# Fitting a minibinder to a UpxY antiterminator

How can a small helical protein grip a surface that mixes positive charge with exposed hydrophobic side chains? That is the problem posed by this site on a UpxY family transcription antiterminator from Bacteroidia. Its arginines and lysines lie among aromatic rings and valines, and any charge a binder covers must be compensated for the water it loses.

Target sequence: MPHKWYAIYTRSRYEKRVEKFLREKEVEVYLPLMRVFRRWSDRMKRVEVPLFNSYLFVRTHPSDQRHYYNILQTPGVVRFITFEGQPVPVPDHQIDALQRLSAEGYDLEPADKPLTPGTPVEIKQGPLKGIRGEVLSAGTNKFLIIQIDSLDKSIQVKIPPALVEPTKEV

Starting binder, 86 residues: QVELTRDDVRAILEELGFADDLDEFLDLNEDSDDEEARQDAMYVDFFLQDEVQDWLIEERGYSEAEADAIIDSFFAVLMEMRRARQ

Backbone model:
């Protein structure tokens, strides 16, 4: 069976260490981070924190039992995220989009699920070409929304308005 | 195996340049009913995790495995110190 992206749940505050341990085992892993700014003793510090507390993503398959259980045995891993007892895959294009947005320096933020659907869009040029999502506008700002329905989680990214064009399909 | 004391935690924070922030870091409440207060504790903890790890490896010469064990003890003690302050 081909490997897919799955979410795992970790001990609180162990996300970065779990990512490191998994990479050392050559497991393909992605921990989405966000940047926050805090001030301590008159110093401004940039802190990278997990986008979703206690969650990160691994590429595996439950049928690849040695690989799958090797992930579960990693210190700080609690469980795979399941629905009705089965691990739930995350679509590859959603993980790809998050990785590419992060690599290009965009700030990912958690978002509430929007009450109404945004405008379907696609990025038509540059290193983010082909990424699709929904856009919500707030004043002069546009936010690209990526919904990972299997986890009931949404991510927003502030984007330049010129980067996206409406599309008929997401 | 690694068991830091409360004095060890204070000394580490002071060595990292956070003597003036010590009370702020100790007064955090990860179990607060206030979401913003919980978030502040989380952000400080991720910040300290990175700072203590870098210091242990780069300045003190520990391996990554040794640093991980010290960090576990550091946070266990820090959480105890916070709970004692309520």
């Amino acid at each position: 069976m081909p490997h897919k992206w799955y979410a795992i749940y970790t001990r609180s505050r162990y996300e970065k260490r779990v990512e490191k341990f998994l990479r050392e085992k050559e497991v393909e892993v992605y921990l989405p981070l966000m940047r926050v700014f805090r001030r301590w003793s008159d110093r401004m510090k940039r802190v990278e924190v997990p986008l979703f507390n206690s969650y990160l993503f691994v590429r595996t398959h439950p049928s690849d039992q040695r690989h799958y259980y090797n992930i579960l045995q990693t210190p700080g891993v609690v469980r795979f995220i399941t629905f009705e007892g089965q691990p739930v895959p995350v679509p590859d294009h959603q993980i790809d989009a998050l990785q590419r947005l992060s690599a290009e320096g965009y700030d990912l933020e958690p978002a509430d699920k929007p009450l109404t659907p945004g405008t379907p869009v696609e990025i038509k040029q540059g290193p983010l070409k082909g990424i699709r999502g929904e856009v919500l506008s707030a004043g002069t700002n546009k936010f690209l929304i990526i919904q990972i329905d299997s986890l009931d989680k949404s991510i927003q990214v502030k984007i330049p308005p010129a980067l996206v064009e409406p599309t008929k399909e997401v | 195996q690694v068991e830091l004391t409360r004095d060890d935690v204070r000394a580490i924070l002071e060595e990292l340049g956070f003597a003036d922030d010590l009370d702020e870091f100790l007064d955090l409440n990860e179990d607060s009913d206030d979401e913003e207060a919980r978030q502040d504790a989380m952000y400080v903890d991720f910040f300290l995790q990175d700072e203590v790890q870098d210091w242990l490896i780069e300045e003190r010469g520990y391996s990554e495995a040794e640093a991980d064990a010290i960090i576990d003890s550091f946070f266990a003690v820090l959480m105890e110190m916070r709970r004692a302050r309520q």

All structures and outcomes here are computed predictions, and none comes from an assay. Each candidate makes one or more replacements in the running best, which is initially the starting binder.

## The target's basic helix and the strands beside it

Binder D68, in helix 4, forms a salt bridge with target K20 and rests against target F21. Is predicted binding gained or reduced with D68R?

Result: Reduced, and the running best stands. The complex cannot be modelled with confidence, so the new contacts are unknown. Arginine probably suffers from bringing positive charge close to target R17 and K20.

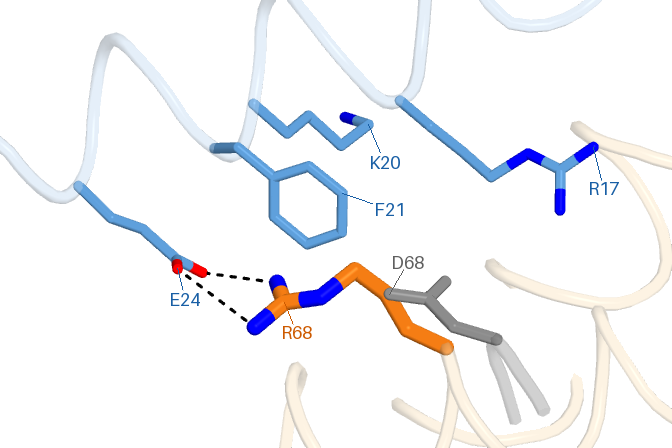
Binder D68R with target R17, K20, F21 and E24, showing the old side chain in gray, the new one in orange and target residues in blue. Only one of the repeated predictions is pictured each time, with dashes for its possible hydrogen bonds; the text follows the consensus of the predictions, so the two can differ.

Binder Q53, in helix 3, only grazes target K20. Is the Q53E variant predicted to outperform the running best at binding?

Result: Yes, it outperforms, and Q53E is carried forward. E53 forms a salt bridge with K20, although binder D21 no longer rests against target S41. Glutamate has nearly the shape of glutamine, so the added charge is the likely benefit.

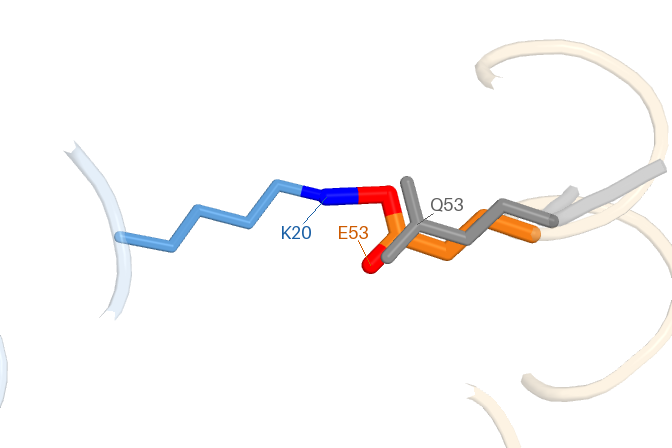
Binder Q53E with target K20.

Binder F18, in helix 2, lies against target R43, while binder E30, in a loop, brushes target R13. Is F18V with E30M positive, negative or null for predicted affinity?

Result: Negative, most likely, and neither is kept. V18 only skims target S41 and R43, M30 finds no lasting partner, and binder D21 loses a salt bridge to R43. The smaller side chain at 18, the missing charge at 30, or both could be responsible.

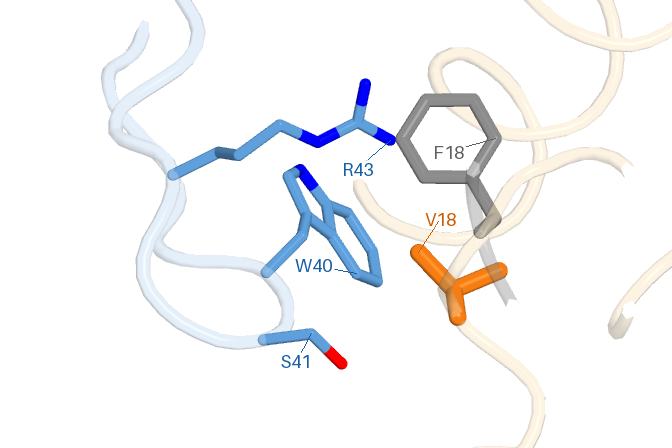
Binder F18V with target W40, S41 and R43.

Binder F47, in helix 3, nestles against target W40, K45 and V47. Which better describes the F47E variant as modelled: a stronger binder than the running best, or a weaker one?

Result: A much weaker one, so F47 stays. No reliable arrangement of the complex emerges. Although K45 might seem to invite an acid, this patch probably needs a large nonpolar partner for its tryptophan, its valine and the lysine's hydrocarbon stem.

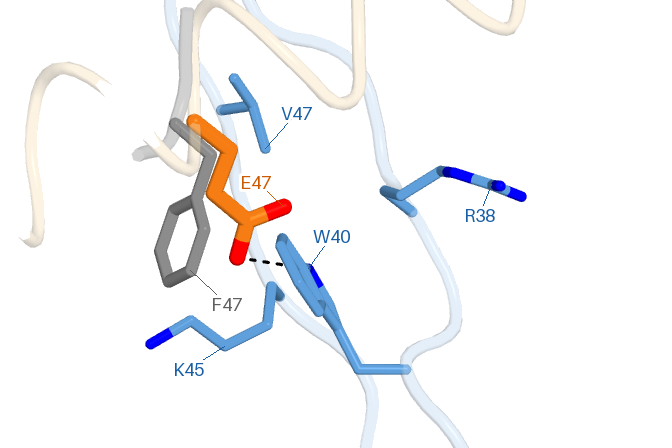
Binder F47E with target R38, W40, K45 and V47.

Binder F46, in helix 3, contacts target R13, K16, V49 and P50. What is the predicted net effect on binding of F46Y?

Result: No net effect, and the running best is unchanged. Y46 keeps R13, V49 and P50 but trades K16 for target E15, to which it hydrogen bonds. Binder D68 regains its salt bridge to target K20, while binder G17 and D21 lose polar links to target R43, and binder Q49 loses its hydrogen bond to the R13 backbone. The gains and losses may simply cancel.

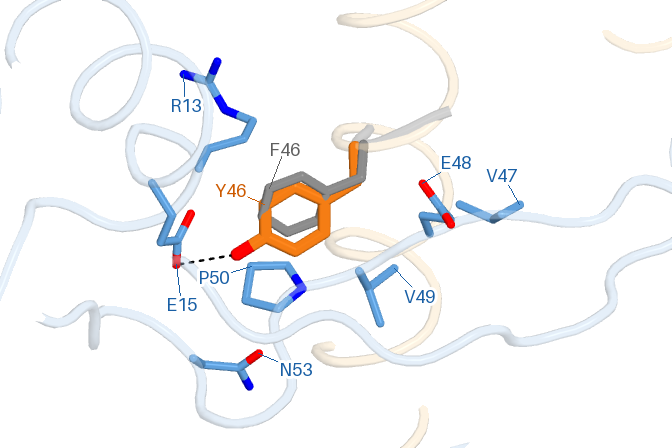
Binder F46Y with target R13, E15, V47, E48, V49, P50 and N53.

Binder F25, in helix 2, leans on target W40. Does F25W weaken the predicted interaction between binder and target?

Result: No, the interaction tightens, and F25W joins the running best. W25 still meets W40, and its broader ring system plausibly covers the target's tryptophan better. Elsewhere, binder M42 gains contact with target R13 and binder F18 leaves target R43.

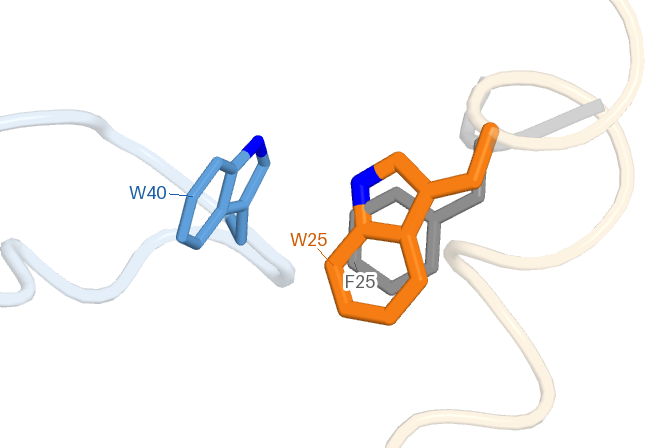
Binder F25W with target W40.

## Around target R17 and F21

Binder D68 pairs with target K20 and touches target F21, but it also sits near the like charge of target E24. Is predicted binding gained or reduced with D68F?

Result: Gained, and F68 is adopted. The ring lies against target R17 and F21, giving up the salt bridge but also escaping the repulsion from E24. Aromatic rings fit well against arginine and against other rings, which probably outweighs the lost charge pair, especially with binder E53 available to K20.

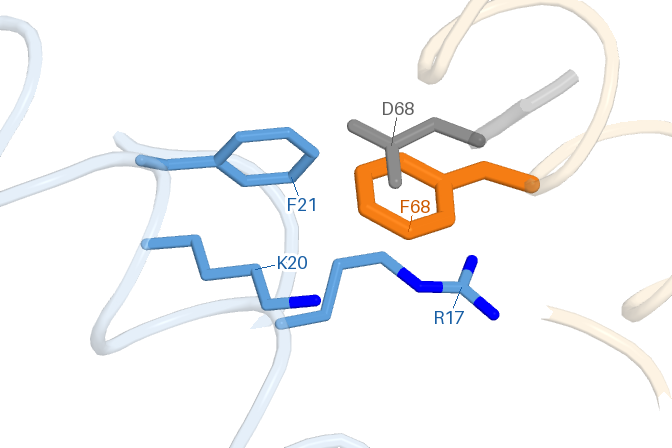
Binder D68F with target R17, K20 and F21.

Binder F18 now rests on target K45 and binder F68 on target R17 and F21, while binder I71, in helix 4, grazes R17. Is the variant with F18Y, F68K and I71M predicted to outperform the running best?

Result: No, it underperforms by a wide margin and is discarded. Y18 keeps K45 and adds a hydrogen bond to it, K68 holds only F21, and M71 makes no consistent contact. Binder D50 also comes near the like charge of target E48. Exchanging a ring for a positive charge at 68 is a plausible cause, but the replacements cannot be judged separately.

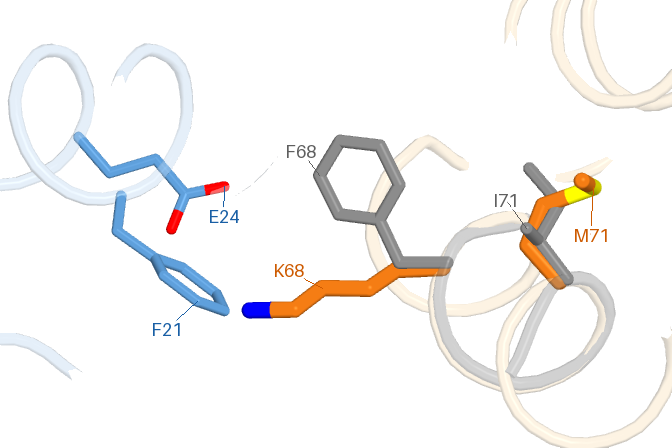
Binder F68K and I71M with target F21 and E24, the old binder overlaid on the new pose.

Binder E30 lightly touches target R13, and binder F68 covers target R17 and F21. Is E30S with F68D positive, negative or null for predicted affinity?

Result: Strongly negative, most likely, and both are dropped. S30 still just reaches R13, and D68 bridges to target K20 in place of the ring's contacts. Binder M79 takes over from binder M42 against R13. Losing the ring probably hurts, though removing the acid at 30 may contribute.

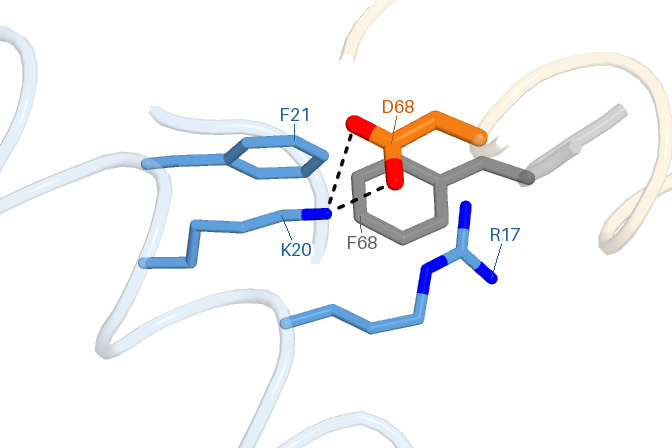
Binder F68D with target R17, K20 and F21.

## The target's strands and R13

In binder helix 3, D40 forms a salt bridge with target R38, Y43 lies on target V36, R38 and V49, and F46 contacts target R13, K16, V49 and P50. With D40E, Y43I and F46Y together, is the predicted binder stronger or weaker than the running best?

Result: Stronger, and all three are carried forward. E40 keeps the salt bridge and also lies along R38, I43 meets target V36, R38 and V47, and Y46 again hydrogen bonds to target E15. Binder Q49 and F75 settle against R13, while binder M42 loses its contact there and binder D45 its salt bridge. A longer acid and a branched hydrophobe may fit the strands more snugly. F46Y alone made no difference earlier, but no single replacement can claim this gain.

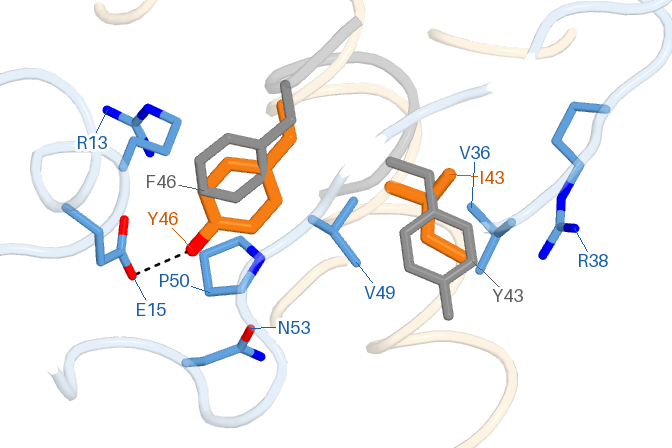
Binder F46Y and Y43I with target R13, E15, V36, R38, V49, P50 and N53.

In binder helix 4, F75 presses against target R13 and M79 just reaches it. What is the predicted net effect on binding of F75Q with M79Y?

Result: A net gain in binding, and both are kept. Neither new side chain holds on to the target. Instead, binder E30 and D45 form salt bridges with R13 and binder M42 returns to it, while binder E64 loses its bridge to target K20. The benefit may be indirect, with R13 freed to reach acidic partners.

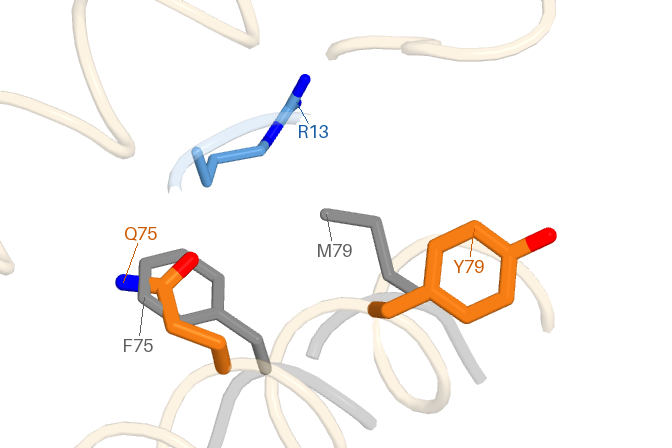
Binder F75Q and M79Y with target R13.

Binder D45, in helix 3, lies against target R13 and forms a salt bridge with it. Does D45V weaken the predicted interaction?

Result: Yes, it weakens it greatly, so D45 remains. V45 still touches R13 but cannot balance its charge, which is the likely cost. The interface also shifts: binder F18 and W25 lose target W40, and F18 loses target K45. New contacts from binder E24 and V44 to target R38, and from binder F68 to target Y14, apparently do not compensate.

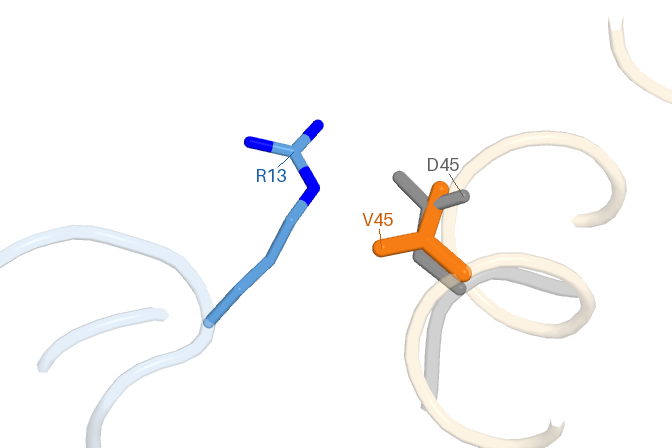
Binder D45V with target R13.

## Rings and acids along binder helices 3 and 4

Binder F47 still sits against target W40, K45 and V47. Is predicted binding gained or reduced with F47T?

Result: Reduced, and F47 is retained. T47 touches W40 and V47 but not K45. Binder F18 also loses K45 and binder I43 loses V47, while binder E51 and E64 gain salt bridges to target K45 and K20, respectively. As with glutamate, a smaller, more polar side chain seems unable to stand in for the ring.

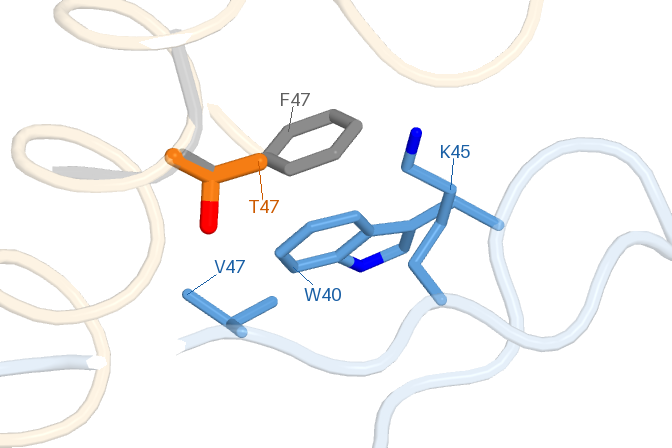
Binder F47T with target W40, K45 and V47.

Binder Y46 contacts target R13, V49 and P50 and hydrogen bonds to target E15. Binder E53 pairs with target K20, and binder D72, in helix 4, hydrogen bonds to target Y14 and pairs with target R17. Is the variant with Y46E, E53Q and D72V predicted to outperform the running best?

Result: No, it falls far short and is set aside. E46 keeps V49 and P50 and bridges to target K16, but faces the like charge of E15. Q53 has no stable partner and V72 only skims Y14. Binder Q49 loses its hydrogen bond to the R13 backbone, while binder M42 gains target V49 and binder E64 regains K20. Undoing the helpful Q53E probably explains part of the loss, but each replacement's share is unknown.

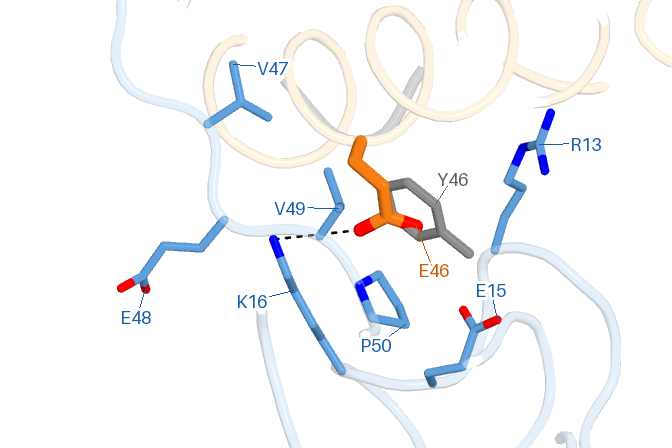
Binder Y46E with target R13, E15, K16, V47, E48, V49 and P50.

Binder F68 rests against target R17 and F21. Is F68D, on its own, positive, negative or null for predicted affinity?

Result: Negative, most likely, so F68 stays. D68 bridges to target K20, touches R17 and makes a backbone hydrogen bond with it, but leaves F21. This mirrors the earlier gain from D68F and suggests that aromatic contact is worth more here than the added polar links.

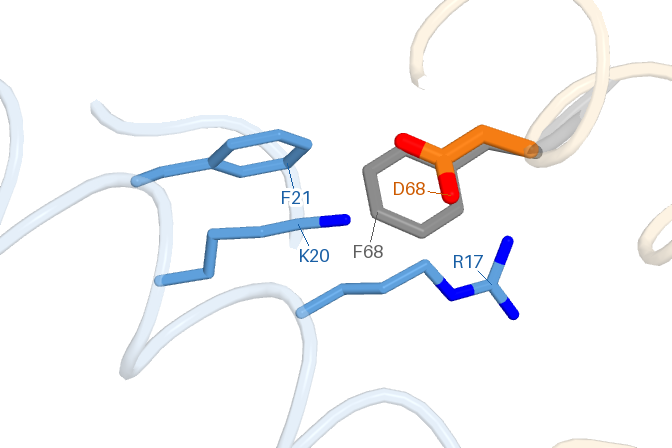
Binder F68D with target R17, K20 and F21.

## What the target wants from a binder

The best design overall carries F25W, D40E, Y43I, F46Y, Q53E, D68F, F75Q and M79Y. It is predicted to bind far better than the starting binder, and its interface is modelled with confidence.

Final binder: QVELTRDDVRAILEELGFADDLDEWLDLNEDSDDEEARQEAMIVDYFLQDEVEDWLIEERGYSEAEAFAIIDSFQAVLYEMRRARQ

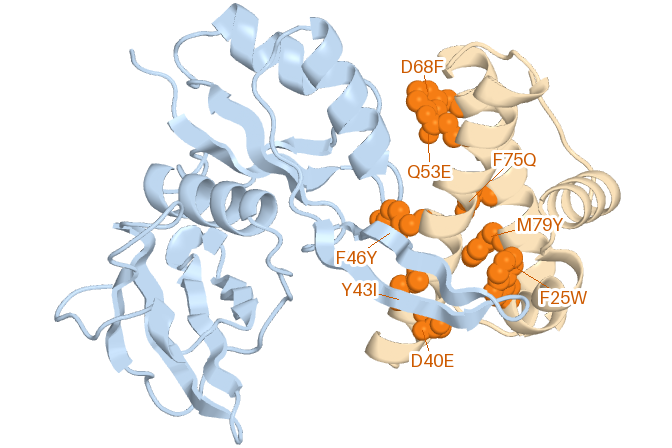
The whole final complex, with the target in pale blue, the binder in pale orange and side chains that differ from the start as orange spheres.

The predictions favor large aromatics at three binder positions: phenylalanine at 47 against target W40, K45 and V47, tryptophan at 25 against W40, and phenylalanine at 68 against target R17 and F21. At binder position 46, beside target V49 and P50, phenylalanine and tyrosine serve about equally.

They also favor well-placed acids, most clearly binder D45 for target R13 and binder E53 for target K20. Binder E30, E40 and D72 pair with target R13, R38 and R17, respectively, and binder F18 and I43 cover the strands, but these were only ever changed alongside other residues. Binder D21 and D50 hold target S41 and K16 and were never varied.

The predictions argue against small or polar residues at binder position 47, a charge of either sign at 68, and losing the acid at 45. Basic as this site is, acids are favored only where they leave the aromatic contacts intact.